Antibody Fv variants against a bacterial YCII-related domain-containing protein

The target was a bacterial YCII-related domain-containing protein: MKFIINVIDDQSNSGRPAEMAEINKFNDQLRVNGQFIFAGGLASPESADVIDNRNDANLSTGKPLFANKENFSGFWLIQAESIDVARKLAFAGSKACNRKVELRPLLG

The starting Fv, numbered sequentially along each chain, was: VH: EVQLVQSGAEVKKPGSSVKVSCKASGYTSTKAYNYWVRQAPGQGLEWIGEIVVTNGNTNYNQKFKDRATLTVDKSTSTAYMELSSLRSEDTAVYYCARLEFPEDSDEARHIWGQGTLVTVSS VL: DIQMTQSPSSVSASVGDRVTITCKASQGISYRYAWYQQKPGKSPKLLIYAGSDLASGVPSRFSDSGSGTDFTLTISSLQPEDFATYFCQQIFEAPFTFGGGTKVEIK

This is the structural model for those sequences.
Amino acid sequence: MKFIINVIDDQSNSGRPAEMAEINKFNDQLRVNGQFIFAGGLASPESADVIDNRNDANLSTGKPLFANKENFSGFWLIQAESIDVARKLAFAGSKACNRKVELRPLLG
Amino acid sequence: EVQLVQSGAEVKKPGSSVKVSCKASGYTSTKAYNYWVRQAPGQGLEWIGEIVVTNGNTNYNQKFKDRATLTVDKSTSTAYMELSSLRSEDTAVYYCARLEFPEDSDEARHIWGQGTLVTVSS
Amino acid sequence: DIQMTQSPSSVSASVGDRVTITCKASQGISYRYAWYQQKPGKSPKLLIYAGSDLASGVPSRFSDSGSGTDFTLTISSLQPEDFATYFCQQIFEAPFTFGGGTKVEIK
């Protein structure tokens, strides 16, 4: 089963070198257990653009979807045997990056 | 101490295949992946791919995906790299390497083999 | 593929010199990089992995720094055993590409 772990930043803790070392260790642990698919950081919300071209509306906001202080800052795409295993990985990921995360199963 | 010992040098003809072995000796962990890197004479390093020891899952550099095959034999702690359809530009030293987590540690251990020279010539 | 541009390609230096080697990634790699030393006829030896402390047995004269796309390996006081070729590698996204190498030679 595949899952996304979305990383949420509220701008109270960002980008410290010690956190990156813990994230890299967590990534290596995912890899050795066959659970790593992909991981990425996201640019700041100022780089976001909400696009809506339903019915040829041709809308582009140049702004993030979330207007509050919380926004997505990165993600893991993982493979795990079950949601219970994925949840344990999400707890470990949240601890490693020192941020709130949202775990969500992929359809399929 | 854990060591990676690779099979000996090989001389191959264009169009043939080579299979390089990489045996982990000493106390090892199954929480590991092996990866392979090659170095042509006088050149830099090129990542070929990796294989997860526990489940055999592979990830290849797209450059090699059609010609390289990585396998592991957990019972002998040996990883293998097979490269087919050899060309003269495949002449290189082929290194195996391993990242592992010891059972009682969350600190990774990084290990490199001694290298295997593969010469492709007619 | 992420390109790792390493500079300089070679440097002539004397024992006791400060040597600085730079790698530039074609995109941000979030401290997911490694540095290796390779002596002629030998396999690469890991110096620094992923923003961690120095690898076991690596002298404290080796250090790294970096941000975003630019990463630096520094040898604070070059020793005779440090004459070798140095490689950076990004470990962010496969294929895990290497820099072209920097050969540190006796002046």

All structures and effects on binding described here were computed, not measured.

The first design combined A to M at heavy position 32, Y to A at heavy 33 and E to Y at heavy 107. Predicted affinity fell. Heavy Y33 in CDR-H1 had rested against target R31, heavy A32 had grazed target V32, and heavy E107 in CDR-H3 had formed a salt bridge with target K25. Losing the ring and the charge pair may have mattered, but the variant could not be placed reliably. The starting sequence remained the working design.

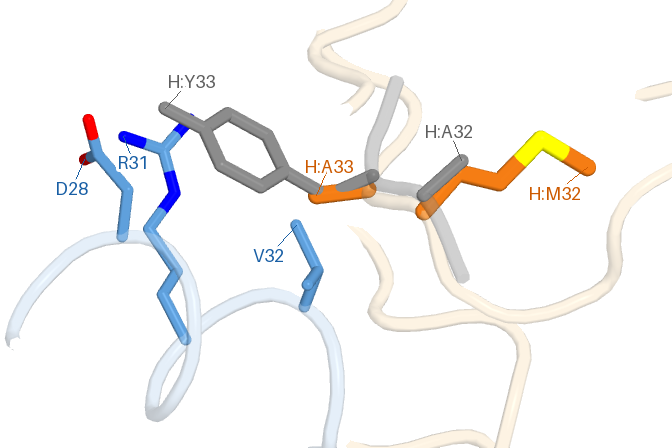
Heavy Y33A and A32M near target D28, R31 and V32, with old side chains gray, new ones orange and target residues blue. Here and below, any dashes link polar atoms that lie close in one sampled model; the text goes by what most predictions agree on, which may be fewer bonds.

With K to Y at heavy 31, Y to W at heavy 33 and I to E at light 91, the modelled interface deteriorated. Heavy K31 in CDR-H1 had lain against target V32, while light I91 in CDR-L3 had no consistent contact. Tryptophan may have been too bulky beside target R31, though without a trustworthy pose that was only a guess.

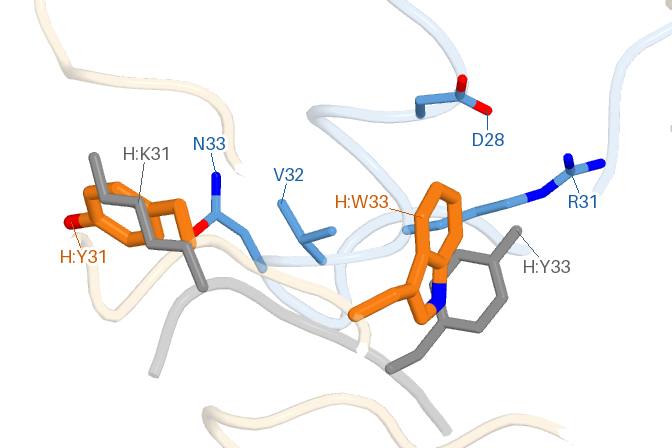
Heavy Y33W and K31Y beside target D28, R31, V32 and N33.

Next came Y to I at heavy 33 and G to A at light 51, and predicted affinity rose sharply. Heavy I33 kept the contact with target R31 and added target V32, which heavy L99 now reached too. Light 51, in CDR-L2, only brushed target A21 before and after. A compact aliphatic side chain plausibly let the heavy loops close around the valine, although neither mutation was tested alone. This became the working design.

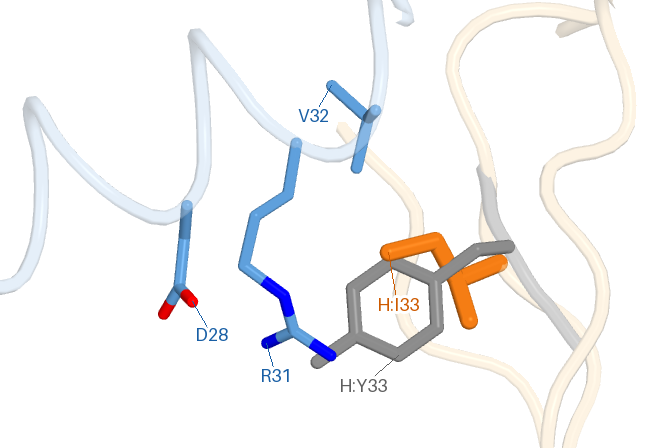
Heavy Y33I with target D28, R31 and V32.

Changing Y to I at light 31, R to F at light 32 and A back to G at light 51 made predicted affinity fall. In CDR-L1, light Y31 had hydrogen-bonded to target N24 through its backbone, and light R32 through its side chain. Both bonds vanished, though light I31 still met target M20 and light F32 lay against M20 and N24. Light G51 lost the faint touch on target A21. Nonpolar packing seemed a poor substitute for bonding to the asparagine amide.

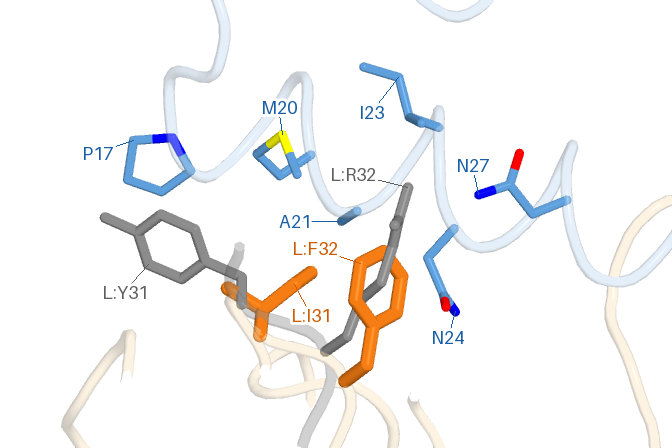
Light R32F and Y31I around target M20, A21 and N24.

The modelled interface deteriorated with K to Y at heavy 31, Y to F at light 31 and Y to H at light 49. Heavy Y31 only skimmed target V32 and N33, where lysine had packed. Light F31 kept target M20 but lost the bond to N24, and histidine at framework position light 49 gave up tyrosine's hydrogen bond to target D28, perhaps for lack of reach. Light F96 gained contact with target R31, but the heavy E107 salt bridge disappeared.

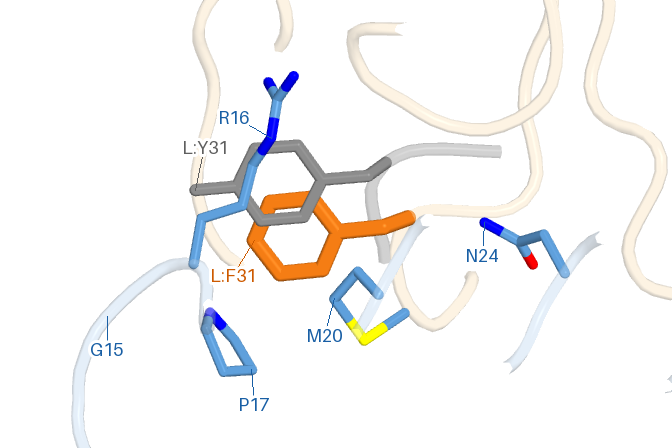
Light Y31F near target P17, M20 and N24.

K to L at heavy 31 was paired with F to H at heavy 101, and predicted affinity fell. Heavy F101 in CDR-H3 had stretched across target K25, D28, Q29 and V32, whereas histidine covered only Q29 and V32. Heavy L31 held target V32 but not N33, and heavy E107 lost its salt bridge. The smaller, more polar ring probably covered this helical surface less well.

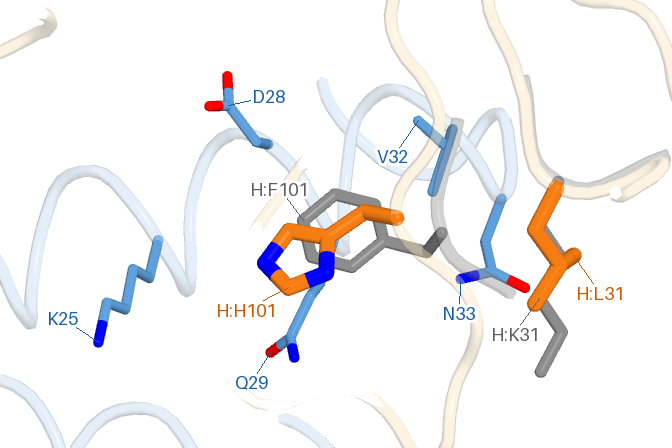
Heavy F101H and K31L with target K25, D28, Q29, V32 and N33.

After K to W at heavy 31, L to E at heavy 99 and A to Y at light 51, predicted affinity fell steeply. No dependable pose emerged. Heavy L99 in CDR-H3 had sat against target D28 and V32, so glutamate would plausibly have faced both a like charge and a nonpolar neighbour. The other mutations added bulk where heavy K31 had met target V32 and N33 and light A51 had grazed target A21.

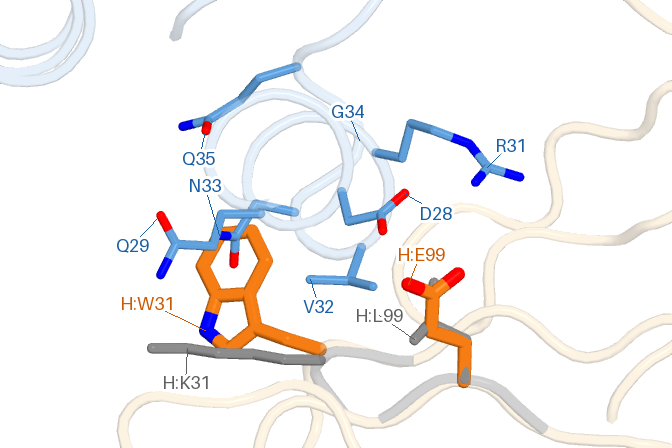
Heavy K31W and L99E, laid onto the working design's pose, near target D28, V32 and N33.

Another design carried N to S at heavy 55, R to Y at light 32 and A to L at light 51. The modelled interface deteriorated badly. Light Y32 leaned on target N24 without arginine's hydrogen bond, light L51 reached target P17 instead of A21, and heavy S55 in CDR-H2 lost marginal contacts with target G34 and Q79. The missing bond may have contributed, but the contacts did not explain so large a drop.

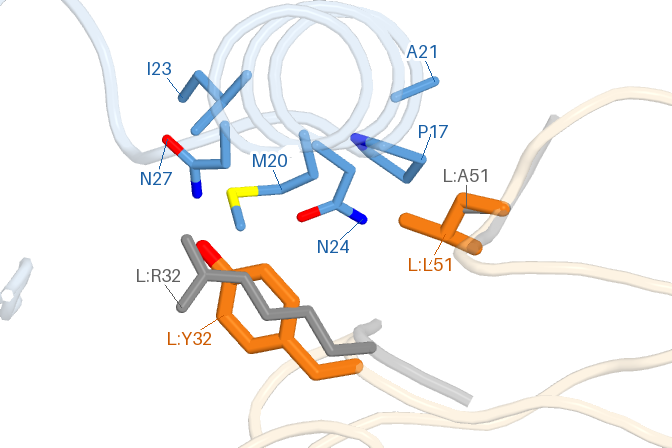
Light R32Y and A51L among target P17, A21 and N24.

L to K at heavy 99, S to N at light 30 and R to F at light 32 brought a large fall in predicted affinity. The pose was too uncertain to read. Lysine put a charge where leucine had packed against target V32 and D28, and phenylalanine could not reproduce arginine's bond to target N24, so either was a plausible cause. Light S30 had only skirted target M20 and N24.

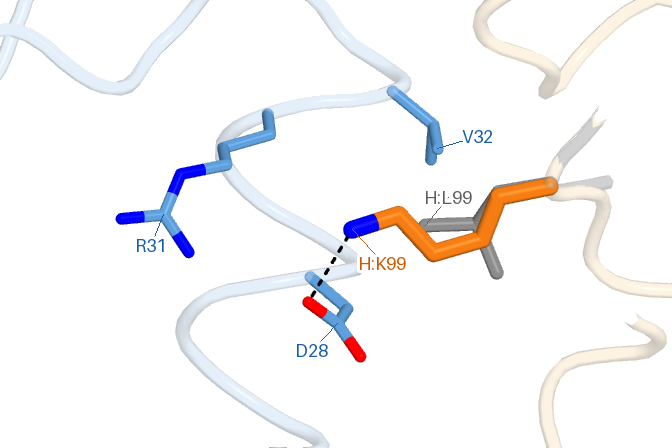
Heavy L99K beside target D28, R31 and V32.

With I to L at heavy 33, T to I at heavy 54 and F to Y at heavy 101, predicted affinity was essentially unchanged. Heavy L33 and Y101 met the same target residues as their predecessors, as might be expected of conservative swaps. Heavy I54 in CDR-H2 firmed up a glancing contact with target N33, while heavy E107 lost its salt bridge. Gain and loss may have cancelled, and the working design stayed as it was.

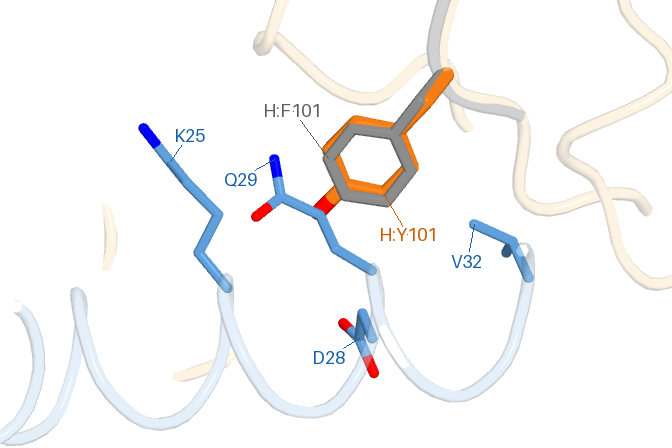
Heavy F101Y against target K25, D28, Q29 and V32.

When K to W at heavy 31 accompanied F to Y at heavy 101, the modelled interface deteriorated. Heavy Y101 retained the ring's contacts, but heavy W31 met target N33 without V32, and the heavy E107 salt bridge was absent. Since the preceding design had tolerated both the tyrosine and the missing bridge, tryptophan was the likelier cause, though the accompanying mutations differed.

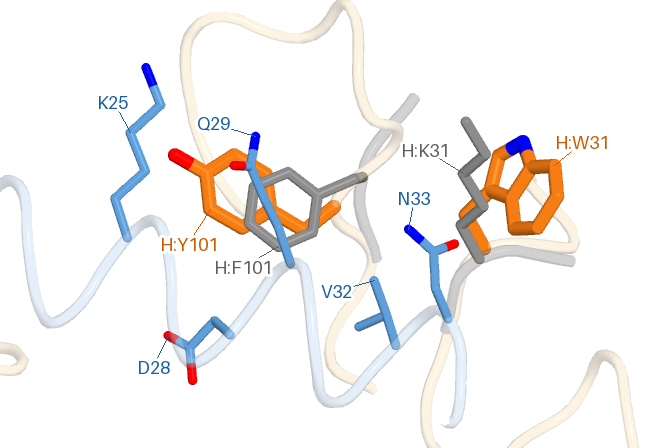
Heavy F101Y and K31W with target K25, D28, Q29, V32 and N33.

N to V at heavy 55, Y to T at light 31 and F to I at light 96 followed, and the modelled interface improved. Light T31 stayed against target M20 and bonded to N24 through its side chain, where tyrosine had used its backbone. Light R32 added a hydrogen bond to the backbone of target N24 and a salt bridge with D28. The short hydroxyl side chain may have let CDR-L1 settle better. Heavy V55 only grazed target G34, and light I96 in CDR-L3 lost a faint contact with target R31. All three mutations entered the working design.

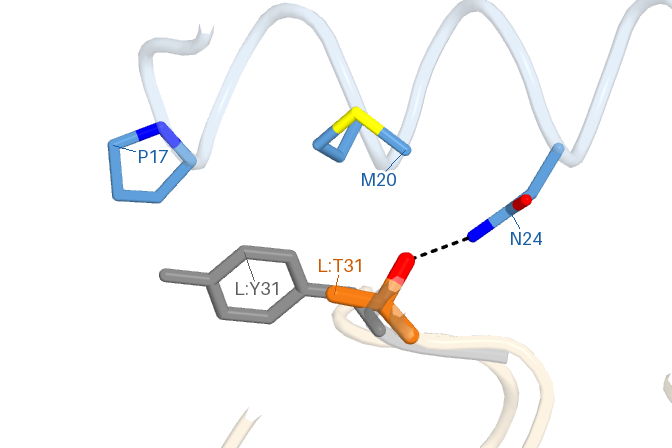
Light Y31T near target P17, M20 and N24.

T to V at heavy 54, A to F at light 94 and I back to F at light 96 made predicted affinity rise. Heavy V54 nestled against target N33, which threonine had hardly reached, and heavy V55 now packed against target G34. Both light phenylalanines brushed target R31, where their predecessors had no stable contact. Exchanging a hydroxyl for a methyl may have helped CDR-H2 fit the end of the helix. These mutations were carried forward together.

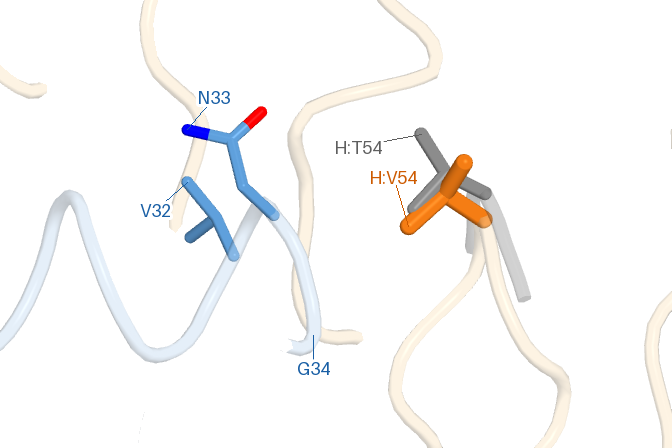
Heavy T54V beside target V32, N33 and G34.

The combination of S to R at light 30, R to K at light 32 and Y to R at light 49 caused the modelled interface to deteriorate. Light K32 kept a bond to target N24 but lost the backbone bond and the D28 salt bridge, perhaps because lysine lacks arginine's branched array of donors. Light R49 paired with target D28 but sat near the positive target R31, and light R30 made only marginal contacts. Light T31 and A50 also lost their bonds to target N24, and heavy V52 its packing on target V32.

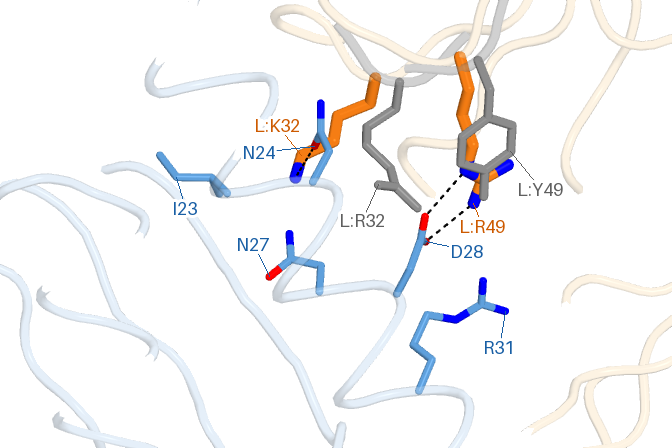
Light R32K and Y49R around target N24, D28 and R31.

With V to N at heavy 52, S to I at light 52 and F to Q at light 94, predicted affinity fell markedly. Heavy 52 in CDR-H2 traded packing on target V32 for hydrogen bonds to the backbone of R31 and V32, which may not have repaid the cost of burying an amide. Light I52 gained packing on target A21 and K25, while heavy F101 lost K25 and light Q94 no longer brushed target R31.

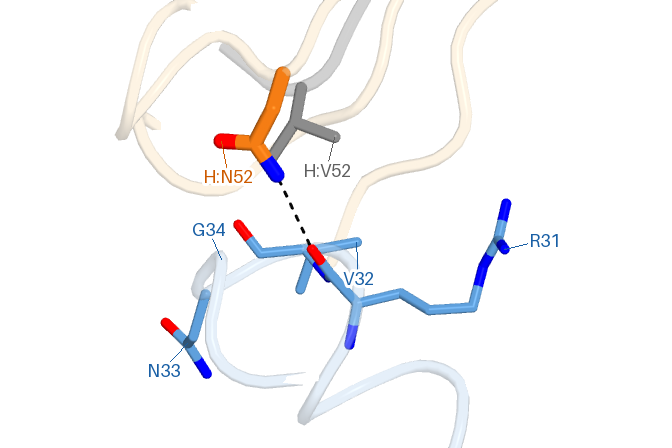
Heavy V52N with target R31, V32, N33 and G34.

The best design overall was therefore the working design carrying heavy Y33I, T54V and N55V with light Y31T, G51A and A94F. Its predicted affinity was far above that of the start, and its interface was modelled with confidence. Its sequence was: VH: EVQLVQSGAEVKKPGSSVKVSCKASGYTSTKAINYWVRQAPGQGLEWIGEIVVVVGNTNYNQKFKDRATLTVDKSTSTAYMELSSLRSEDTAVYYCARLEFPEDSDEARHIWGQGTLVTVSS VL: DIQMTQSPSSVSASVGDRVTITCKASQGISTRYAWYQQKPGKSPKLLIYAASDLASGVPSRFSDSGSGTDFTLTISSLQPEDFATYFCQQIFEFPFTFGGGTKVEIK

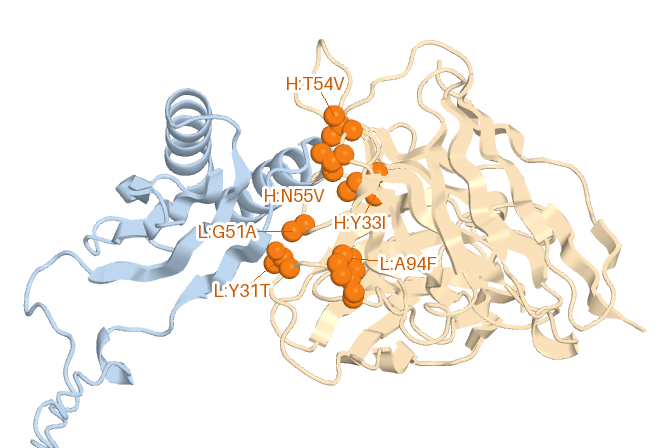
The whole complex, with the target pale blue, the binder pale orange and side chains differing from the start as orange spheres.

For this target, the predictions favored compact nonpolar packing around target V32, supplied by heavy I33, V52 and L99, with heavy V54 and V55 covering target N33 and G34. Leucine appeared acceptable at heavy 33, and phenylalanine or possibly tyrosine at heavy 101 spanned the helix. Heavy K31 reached both target V32 and N33, while heavy E50 and E107 paired with target R31 and K25, respectively. From the light chain, the models preferred polar partners: T31, R32 and the A50 backbone for target N24, and R32 and Y49 for target D28. Because mutations came in groups, the warnings were tentative, but the predictions disfavored charge at heavy 99, a polar residue at heavy 52, aromatics at heavy 31 or 33, bulk at light 51, and replacing light R32 or Y49.